Q: The target is a protein adenylyltransferase, possibly just one domain of it, with this sequence: MPTAIDLVTLLQRQIDVISREYGIRRIGLFGSVARGDDGAESDIDVLVEFADPVVTLDRYMDLKFCLEDLFGRRVGLVIRGTLKPRIRRSVEEETVYVEVPAPVL

The starting nanobody, numbered sequentially along its chain, is: QVQLQESGGGLVQPGGSLRLSCAASGSISGFNLLGWYRQAPGKQRELVAAIFGDGLTLYADSVKGRFTISRDNAKNTVYLQMNSLKPEDTAVYYCTAEGPGRALEYWGQGTQVTVSS

The two are predicted to dock like this:
């Protein structure tokens, strides 16, 4: 069973392409995978912050499918800005982040 | 567990309007995504409108400016206001709710929308 570190490593290998294609500022894994209590059928919870606050539904869905193809498992993709403030802190505290390259100007 | 039931579909002329409702058997607050998919004959399902978390609404380009998603948490109901309808909007429309983690995904049974002269 892949650990959070294994899944972060998979994403890290592709992050240069993925972050540029989808405009990602920060991305990481949270939830049961990050806590180490996931089962084989558990979804992978992903927290994303887009660099541009204007996000299209097509970009969101394309990223979700891209991550599902990468991990071979279903992905719950959460946009950081949509979390309620009281939940946001706990989600961010457990999130295992990938190192995203600095944005190109 | 939450059950979702769509209503408000029907036959409408091009340029007309419909309002779809999605009644939930429980609270709809706390979901990551509340949305409307549609599936036309012979095509794959398409997410056309969604409310994320605290209320960010996003739309597919094909419906942007014509459709408006909204919710009433007190009534546990999600709405889709569809204006300026086109024959291309003809489909079965499904309400969906997705929590953190895909395992909490819920779907309604669908309501038919037909846009025809």
């Amino acid at each position: 069973m892949p650990t959070a570190i294994d899944l972060v490593t998979l994403l890290q290998r592709q992050i240069d392409v993925i972050s540029r294609e989808y405009g990602i500022r920060r991305i990481g894994l949270f939830g049961s995978v990050a806590r180490g209590d996931d089962g084989a059928e558990s979804d992978i919870d992903v927290l994303v912050e887009f660099a541009d606050p204007v996000v299209t539904l097509d970009r969101y869905m394309d990223l979700k499918f891209c991550l599902e193809d990468l991990f071979g498992r279903r992905v719950g993709l959460v946009i950081r800005g949509t979390l309620k403030p009281r939940i946001r802190r706990s989600v961010e505290e457990e999130t295992v982040y990938v190192e995203v390259p600095a944005p190109v100007l | 567990q939450v059950q979702l039931q769509e209503s408000g579909g029907g036959l409408v002329q091009p340029g007309g309007s419909l309002r779809l409702s999605c009644a939930a058997s429980g609270s709809i607050s706390g979901f990551n995504l509340l949305g409307w998919y549609r599936q036309a004959p012979g095509k794959q399902r398409e997410l056309v409108a969604a409310i994320f978390g605290d209320g960010l609404t996003l739309y597919a380009d094909s419906v942007k400016g014509r459709f408006t998603i909204s919710r009433d948490n007190a009534k546990n109901t999600v709405y889709l206001q569809m204006n300026s309808l086109k024959p291309e909007d003809t489909a079965v429309y499904y309400c969906t709710a997705e929590g953190p983690g895909r395992a909490l995904e819920y779907w309604g049974q669908g309501t038919q929308v037909t846009v025809s002269s």

A: Every structure and binding outcome here is a computer prediction, not a measurement.

Q: Would tyrosine in place of Asp54 in CDR2, with valine in place of Ala103 in CDR3, make the binder better?

A: Probably not; it looks worse. Tyr54 still rests against the target's Lys84, and Val103 against its Asp43, but backbone hydrogen bonds to target Thr82 and Asp43 disappear. Packing apparently does not compensate.

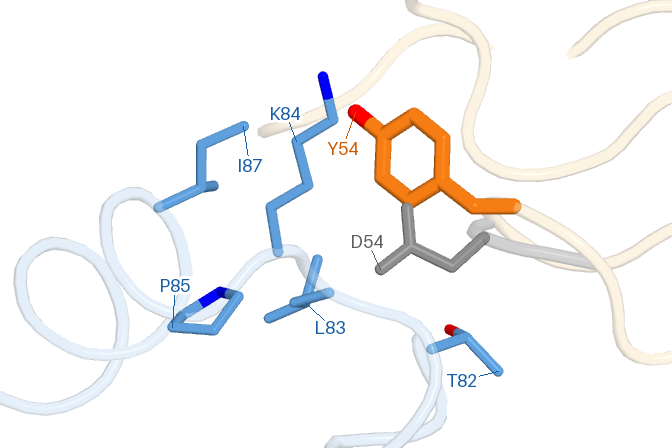
Tyrosine in place of Asp54, near target Thr82 and Lys84, with the old side chain gray, the new one orange and target residues blue. These views use one predicted model apiece and draw its polar contacts as dashes; some don't hold up in repeat predictions, and the text doesn't count them.

Q: Do tyrosine in place of Leu58 in CDR2 and leucine in place of Arg102 in CDR3 weaken or strengthen association?

A: They greatly weaken predicted association, leaving no reliable pose. In the baseline, Leu58 meets the target's Val55 and Leu57, where a ring may fit poorly, while Arg102 makes a backbone hydrogen bond to target Asp43. Either swap could be responsible.

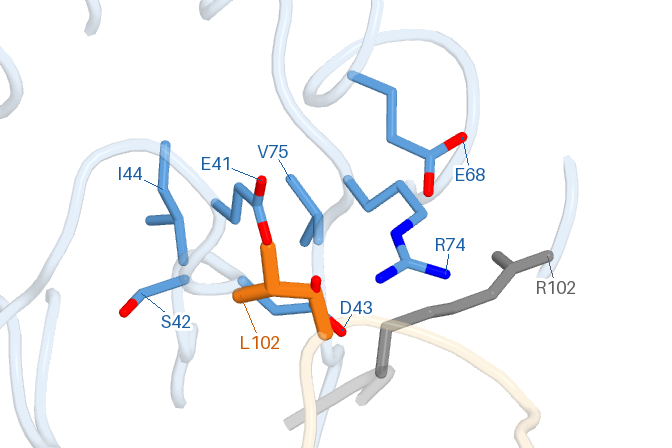
Leucine in place of Arg102, overlaid on the baseline pose near target Asp43 and Arg74.

Q: Do lysine in place of Gly101 and aspartate in place of Glu105, both in CDR3, bring stronger binding than the baseline?

A: No, predicted binding weakens. Asp105 forms a salt bridge with the target's Arg74, but Gly101's backbone bond to target Asp45 goes, and Lys101 sits near the target's similarly charged Arg35. The binder's Asn32 and Phe52 also lose some packing.

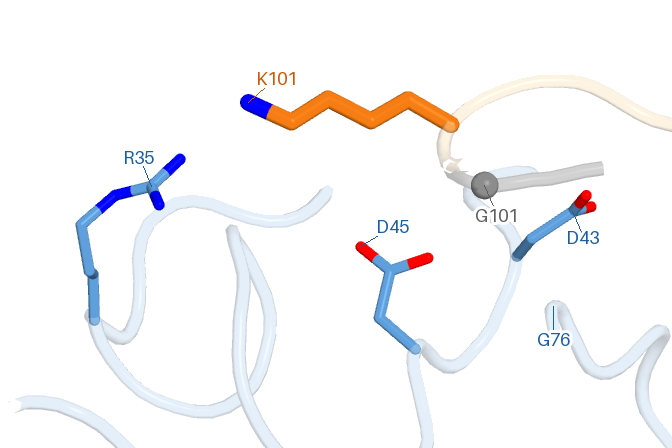
Lysine in place of Gly101, near target Arg35 and Asp45.

Q: Would methionine in place of Phe52, phenylalanine in place of Leu58 and lysine in place of Gly101 improve the binder?

A: Probably not; it looks far worse, with no dependable placement. Phe52 lies against the target's Leu57, Tyr60, Ile79 and Thr82, a largely nonpolar patch that may favor a ring over flexible methionine. The other swaps also replace contacting residues, so blame is uncertain.

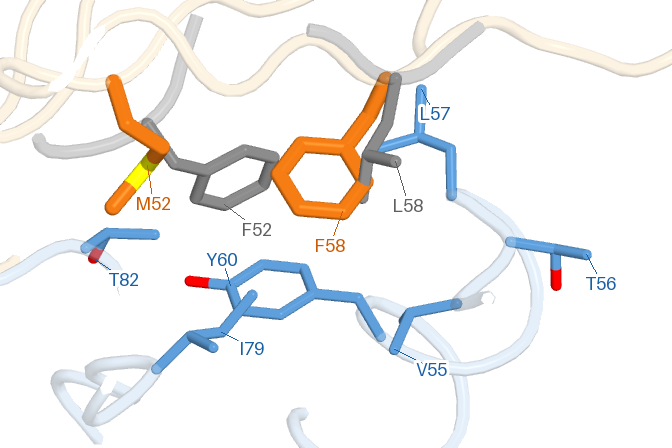
Methionine in place of Phe52 and phenylalanine in place of Leu58, overlaid on the baseline pose near target Val55, Leu57 and Tyr60.

Q: Do arginine in place of Leu33 in CDR1 and serine in place of Leu104 in CDR3 weaken or strengthen association?

A: They strengthen it in the prediction, and both enter the baseline. Arg33 preserves leucine's packing against the target's Tyr60, despite the like charge of target Lys64 nearby. Ser104 grazes target Arg74, whereas leucine had no consistent partner. These contacts do not clearly explain the gain.

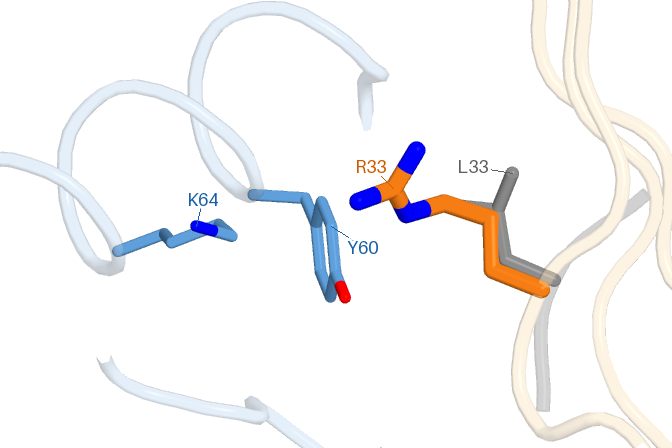
Arginine in place of Leu33, near target Tyr60 and Lys64.

Q: In CDR2, do proline in place of Gly53, asparagine in place of Asp54 and aspartate in place of Leu56 bring stronger binding?

A: Yes, stronger binding is predicted, and all three carry forward. Asn54 retains the backbone bond with the target's Thr82 and adds a hydrogen bond to the backbone of its Gly81. Pro53 makes little contact but may stiffen the loop. Together these may outweigh lost packing from binder position 56 to Thr82 and from Phe52 to target Ile79.

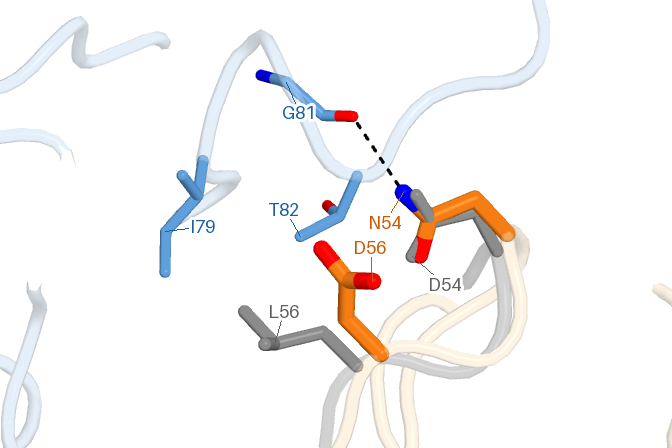
Asparagine in place of Asp54 and aspartate in place of Leu56, near target Gly81 and Thr82.

Q: Would serine in place of Asn32 in CDR1 and arginine in place of Tyr59 in CDR2 make the binder better?

A: Probably not; it looks much worse, although the binder's Glu98 gains a salt bridge with target Lys64. Ser32 still contacts the target's Val78 but loses asparagine's hydrogen bond to the backbone of target Leu77, perhaps because it is too short. Binder position 59 only skims target Leu57 either way.

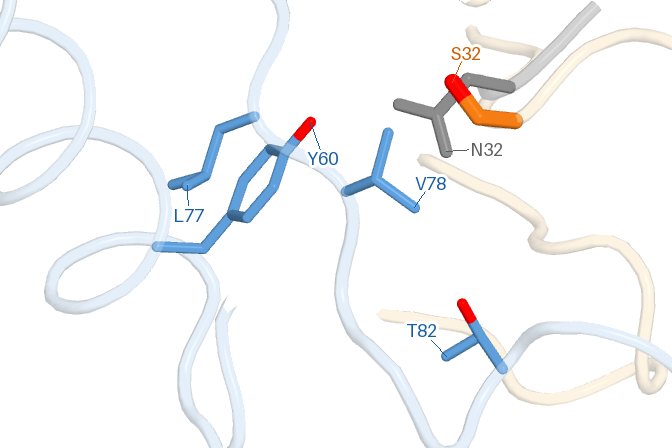
Serine in place of Asn32, near target Leu77 and Val78.

Q: Do lysine in place of Arg33, aspartate in place of Phe52 and aspartate in place of Gly101 weaken or strengthen association?

A: They sharply weaken modelled association, and the pose becomes uncertain. In this baseline, Arg33 hydrogen-bonds to the target's Tyr60, Phe52 packs against that same tyrosine, and Gly101 bonds to target Asp45. Aspartates could put charge against an aromatic ring and beside another acid, both plausibly costly.

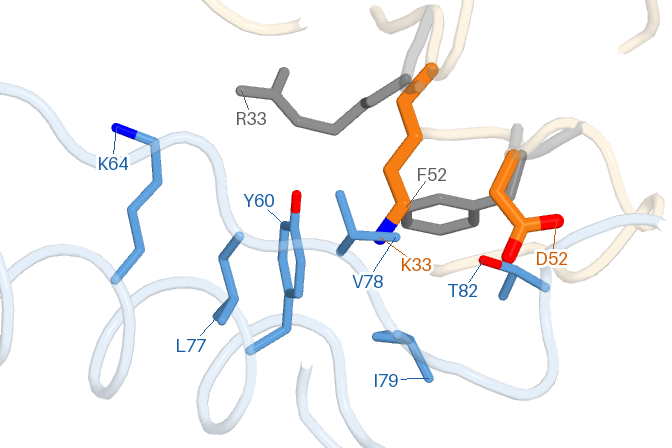
Lysine in place of Arg33 and aspartate in place of Phe52, overlaid on the baseline pose near target Tyr60 and Thr82.

Q: Do lysine in place of Arg33, alanine in place of Pro53 and aspartate in place of Asn54 bring stronger binding?

A: No, predicted binding falls steeply, without a trustworthy pose. Lysine lacks arginine's flat hydrogen-bonding group for the target's Tyr60, and aspartate lacks asparagine's side-chain donor for its Gly81. The starting design accommodates Asp54, though, so that swap alone is a doubtful explanation.

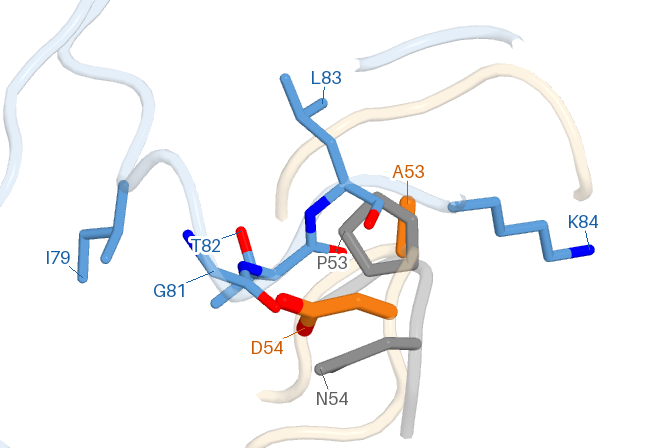
Alanine in place of Pro53 and aspartate in place of Asn54, overlaid on the baseline pose near target Gly81 and Thr82.

Q: Would serine in place of Asn32 and lysine in place of Arg102 improve the binder?

A: Probably not; it looks far worse. Ser32 again misses the target's Leu77 backbone and now hardly reaches its Val78, while binder position 102 stays peripheral. Extra contacts from the binder's Phe52 and Glu98 do not rescue it. Two poor trials sharing Ser32 suggest that asparagine's bond matters.

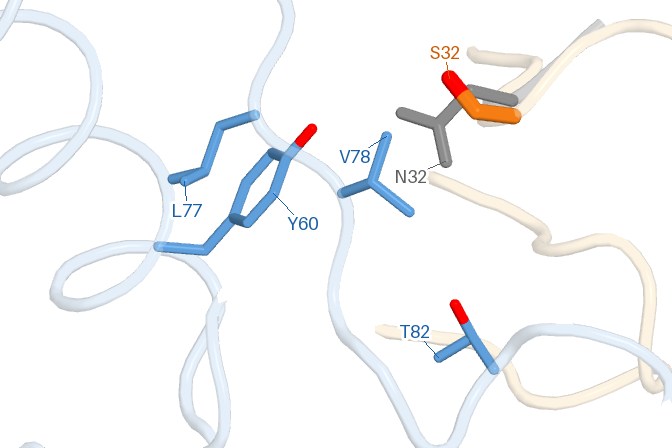
Serine in place of Asn32, with target Tyr60, Leu77, Val78 and Thr82.

Q: Do aspartate in place of Arg33, leucine in place of Phe52 and phenylalanine in place of Leu58 weaken or strengthen association?

A: They weaken it greatly in the prediction, and no convincing pose emerges. Two binder residues resting on the target's Tyr60 shrink, while the one against its Val55 and Leu57 grows. Shape may matter as well as nonpolar character, though the new charge confounds this.

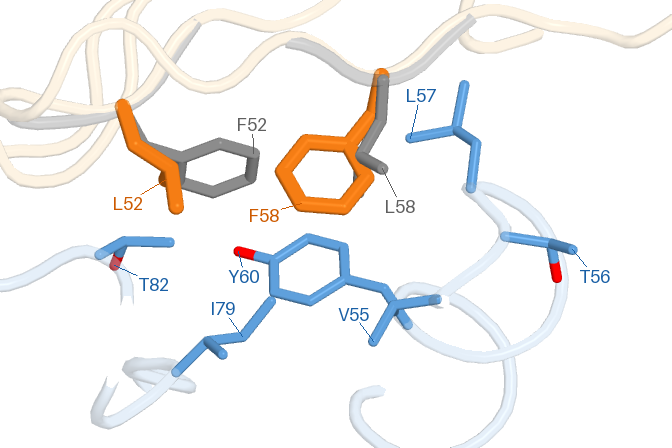
Leucine in place of Phe52 and phenylalanine in place of Leu58, overlaid on the baseline pose near target Val55, Leu57 and Tyr60.

Q: Do threonine in place of Asp56 and arginine in place of Ala103 bring stronger binding?

A: No; predicted binding roughly matches the baseline, which stays. Thr56 sits more snugly against the target's Thr82. Arg103, like alanine, only brushes target Asp43, forming no salt bridge despite the opposite charge.

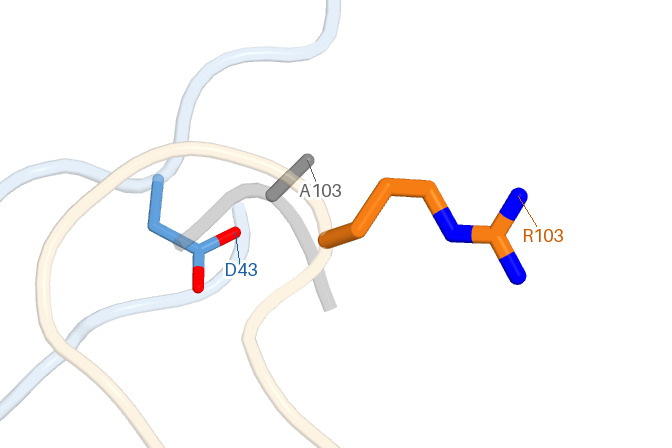
Arginine in place of Ala103, near target Asp43.

Q: Would leucine in place of Pro100 and glycine in place of Ser104, both in CDR3, make the binder better?

A: Probably, yes, and both join the baseline. Proline only grazes the target's Asp45, whereas Leu100 settles against its Phe30, Val78 and Leu83, a hydrophobic cluster well suited to leucine. Gly104 gains a backbone hydrogen bond to target Asp43, perhaps through added flexibility, and the binder's Pro53 now packs against target Thr82. Either swap may contribute.

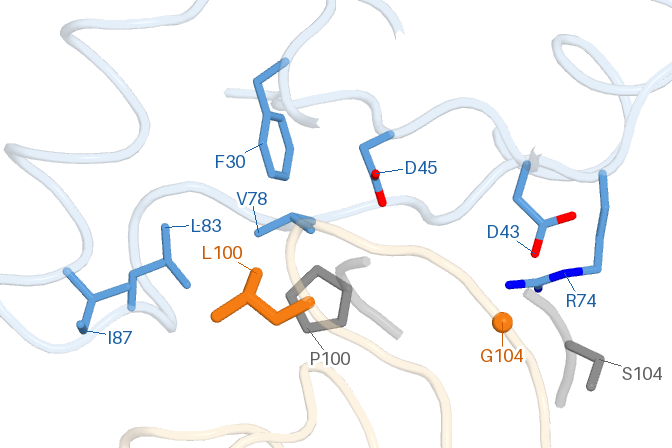
Leucine in place of Pro100 and glycine in place of Ser104, near target Phe30, Asp43, Val78 and Leu83.

Q: Do glycine in place of Asn32, histidine in place of Arg33 and aspartate in place of Asn54 weaken or strengthen association?

A: They markedly weaken computed association, leaving the placement unresolved. The replaced residues hydrogen-bond to the target's Leu77, Tyr60 and Gly81 respectively, so several anchors are probably disturbed at once.

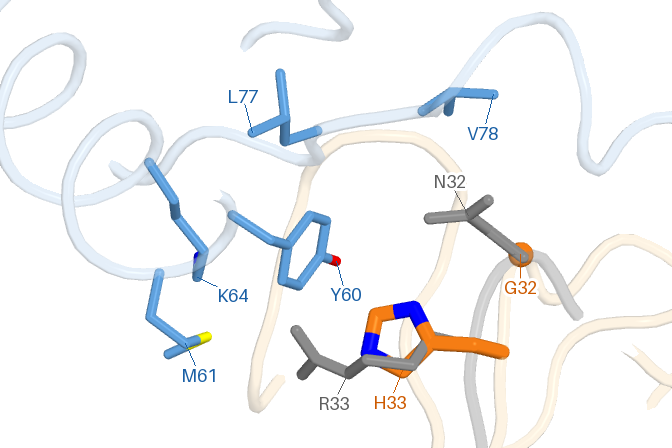
Glycine in place of Asn32 and histidine in place of Arg33, overlaid on the baseline pose near target Tyr60 and Leu77.

Q: Do tyrosine in place of Glu98, threonine in place of Leu100 and glutamate in place of Gly104 bring stronger binding?

A: No, predicted binding is far weaker, and no pose is reliable. Within CDR3, tyrosine cannot reproduce Glu98's salt bridge with the target's Lys64, threonine offers less hydrophobic surface than leucine, and Glu104 could repel target Asp43.

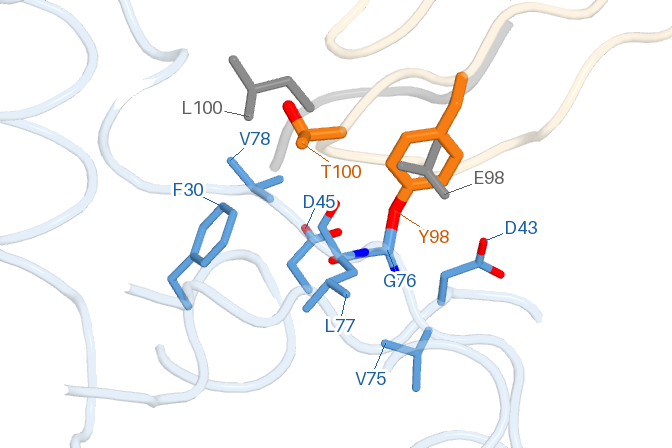
Tyrosine in place of Glu98 and threonine in place of Leu100, with target Phe30, Gly76 and Val78.

Q: Would glutamate in place of Pro53 and glutamate in place of Leu100 improve the binder?

A: Probably not; it looks worse. Glu100 abandons the target's Phe30, Val78 and Leu83, as might be expected of a charged side chain, and Glu53 loosens proline's contact with target Thr82. The binder's Glu98 also ends up near the target's acidic Asp43, and its Leu58 loses contact with target Thr56.

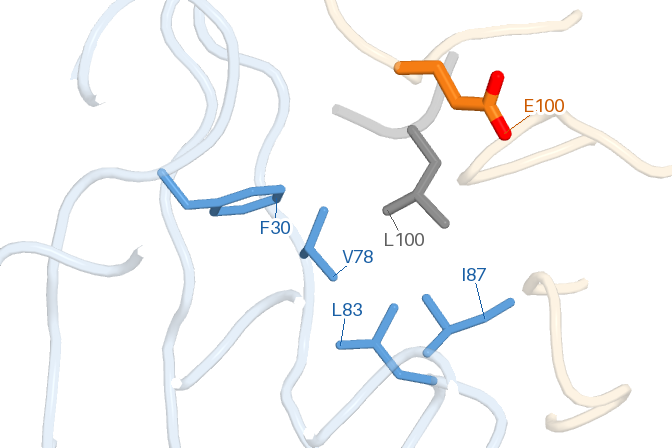
Glutamate in place of Leu100, near target Phe30, Val78 and Leu83.

Q: Which design is best overall?

A: The baseline carrying Arg33, Pro53, Asn54, Asp56, Leu100 and Gly104. It is predicted to bind far better than the start, with a confidently modelled interface.

Its sequence is: QVQLQESGGGLVQPGGSLRLSCAASGSISGFNRLGWYRQAPGKQRELVAAIFPNGDTLYADSVKGRFTISRDNAKNTVYLQMNSLKPEDTAVYYCTAEGLGRAGEYWGQGTQVTVSS

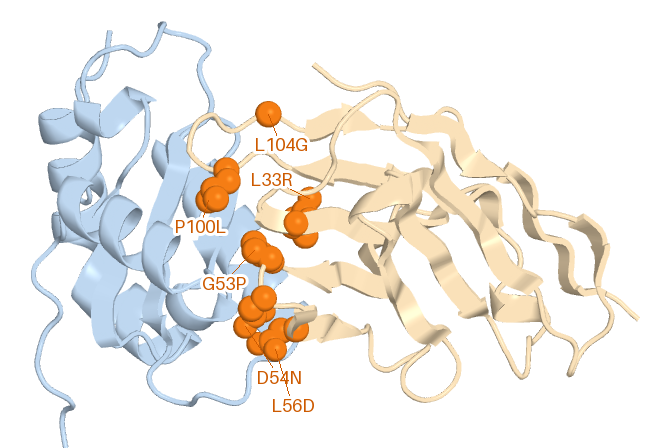
The final complex, with the target pale blue, the binder pale orange and side chains that differ from the start as orange spheres.

Q: What does this target want from a binder?

A: The predictions favor well-fitted nonpolar side chains: Leu100 against the target's Phe30, Val78 and Leu83, Phe52 against its Tyr60 and Thr82, and Leu58 and framework Leu47 around its Leu57.

They also favor hydrogen bonds from the binder's Asn32 to the target's Leu77 backbone, Arg33 to Tyr60, Asn54 to Gly81 and Thr82, and Gly104 to Asp43. The binder's Glu98 and Glu105 add salt bridges to target Lys64 and Arg74.

They disfavor shortening the binder's Asn32, replacing its Arg33 or Phe52, rings at position 58, polar residues at 100 and charges at 101. Every trial combines swaps, so these single-position preferences remain inferences.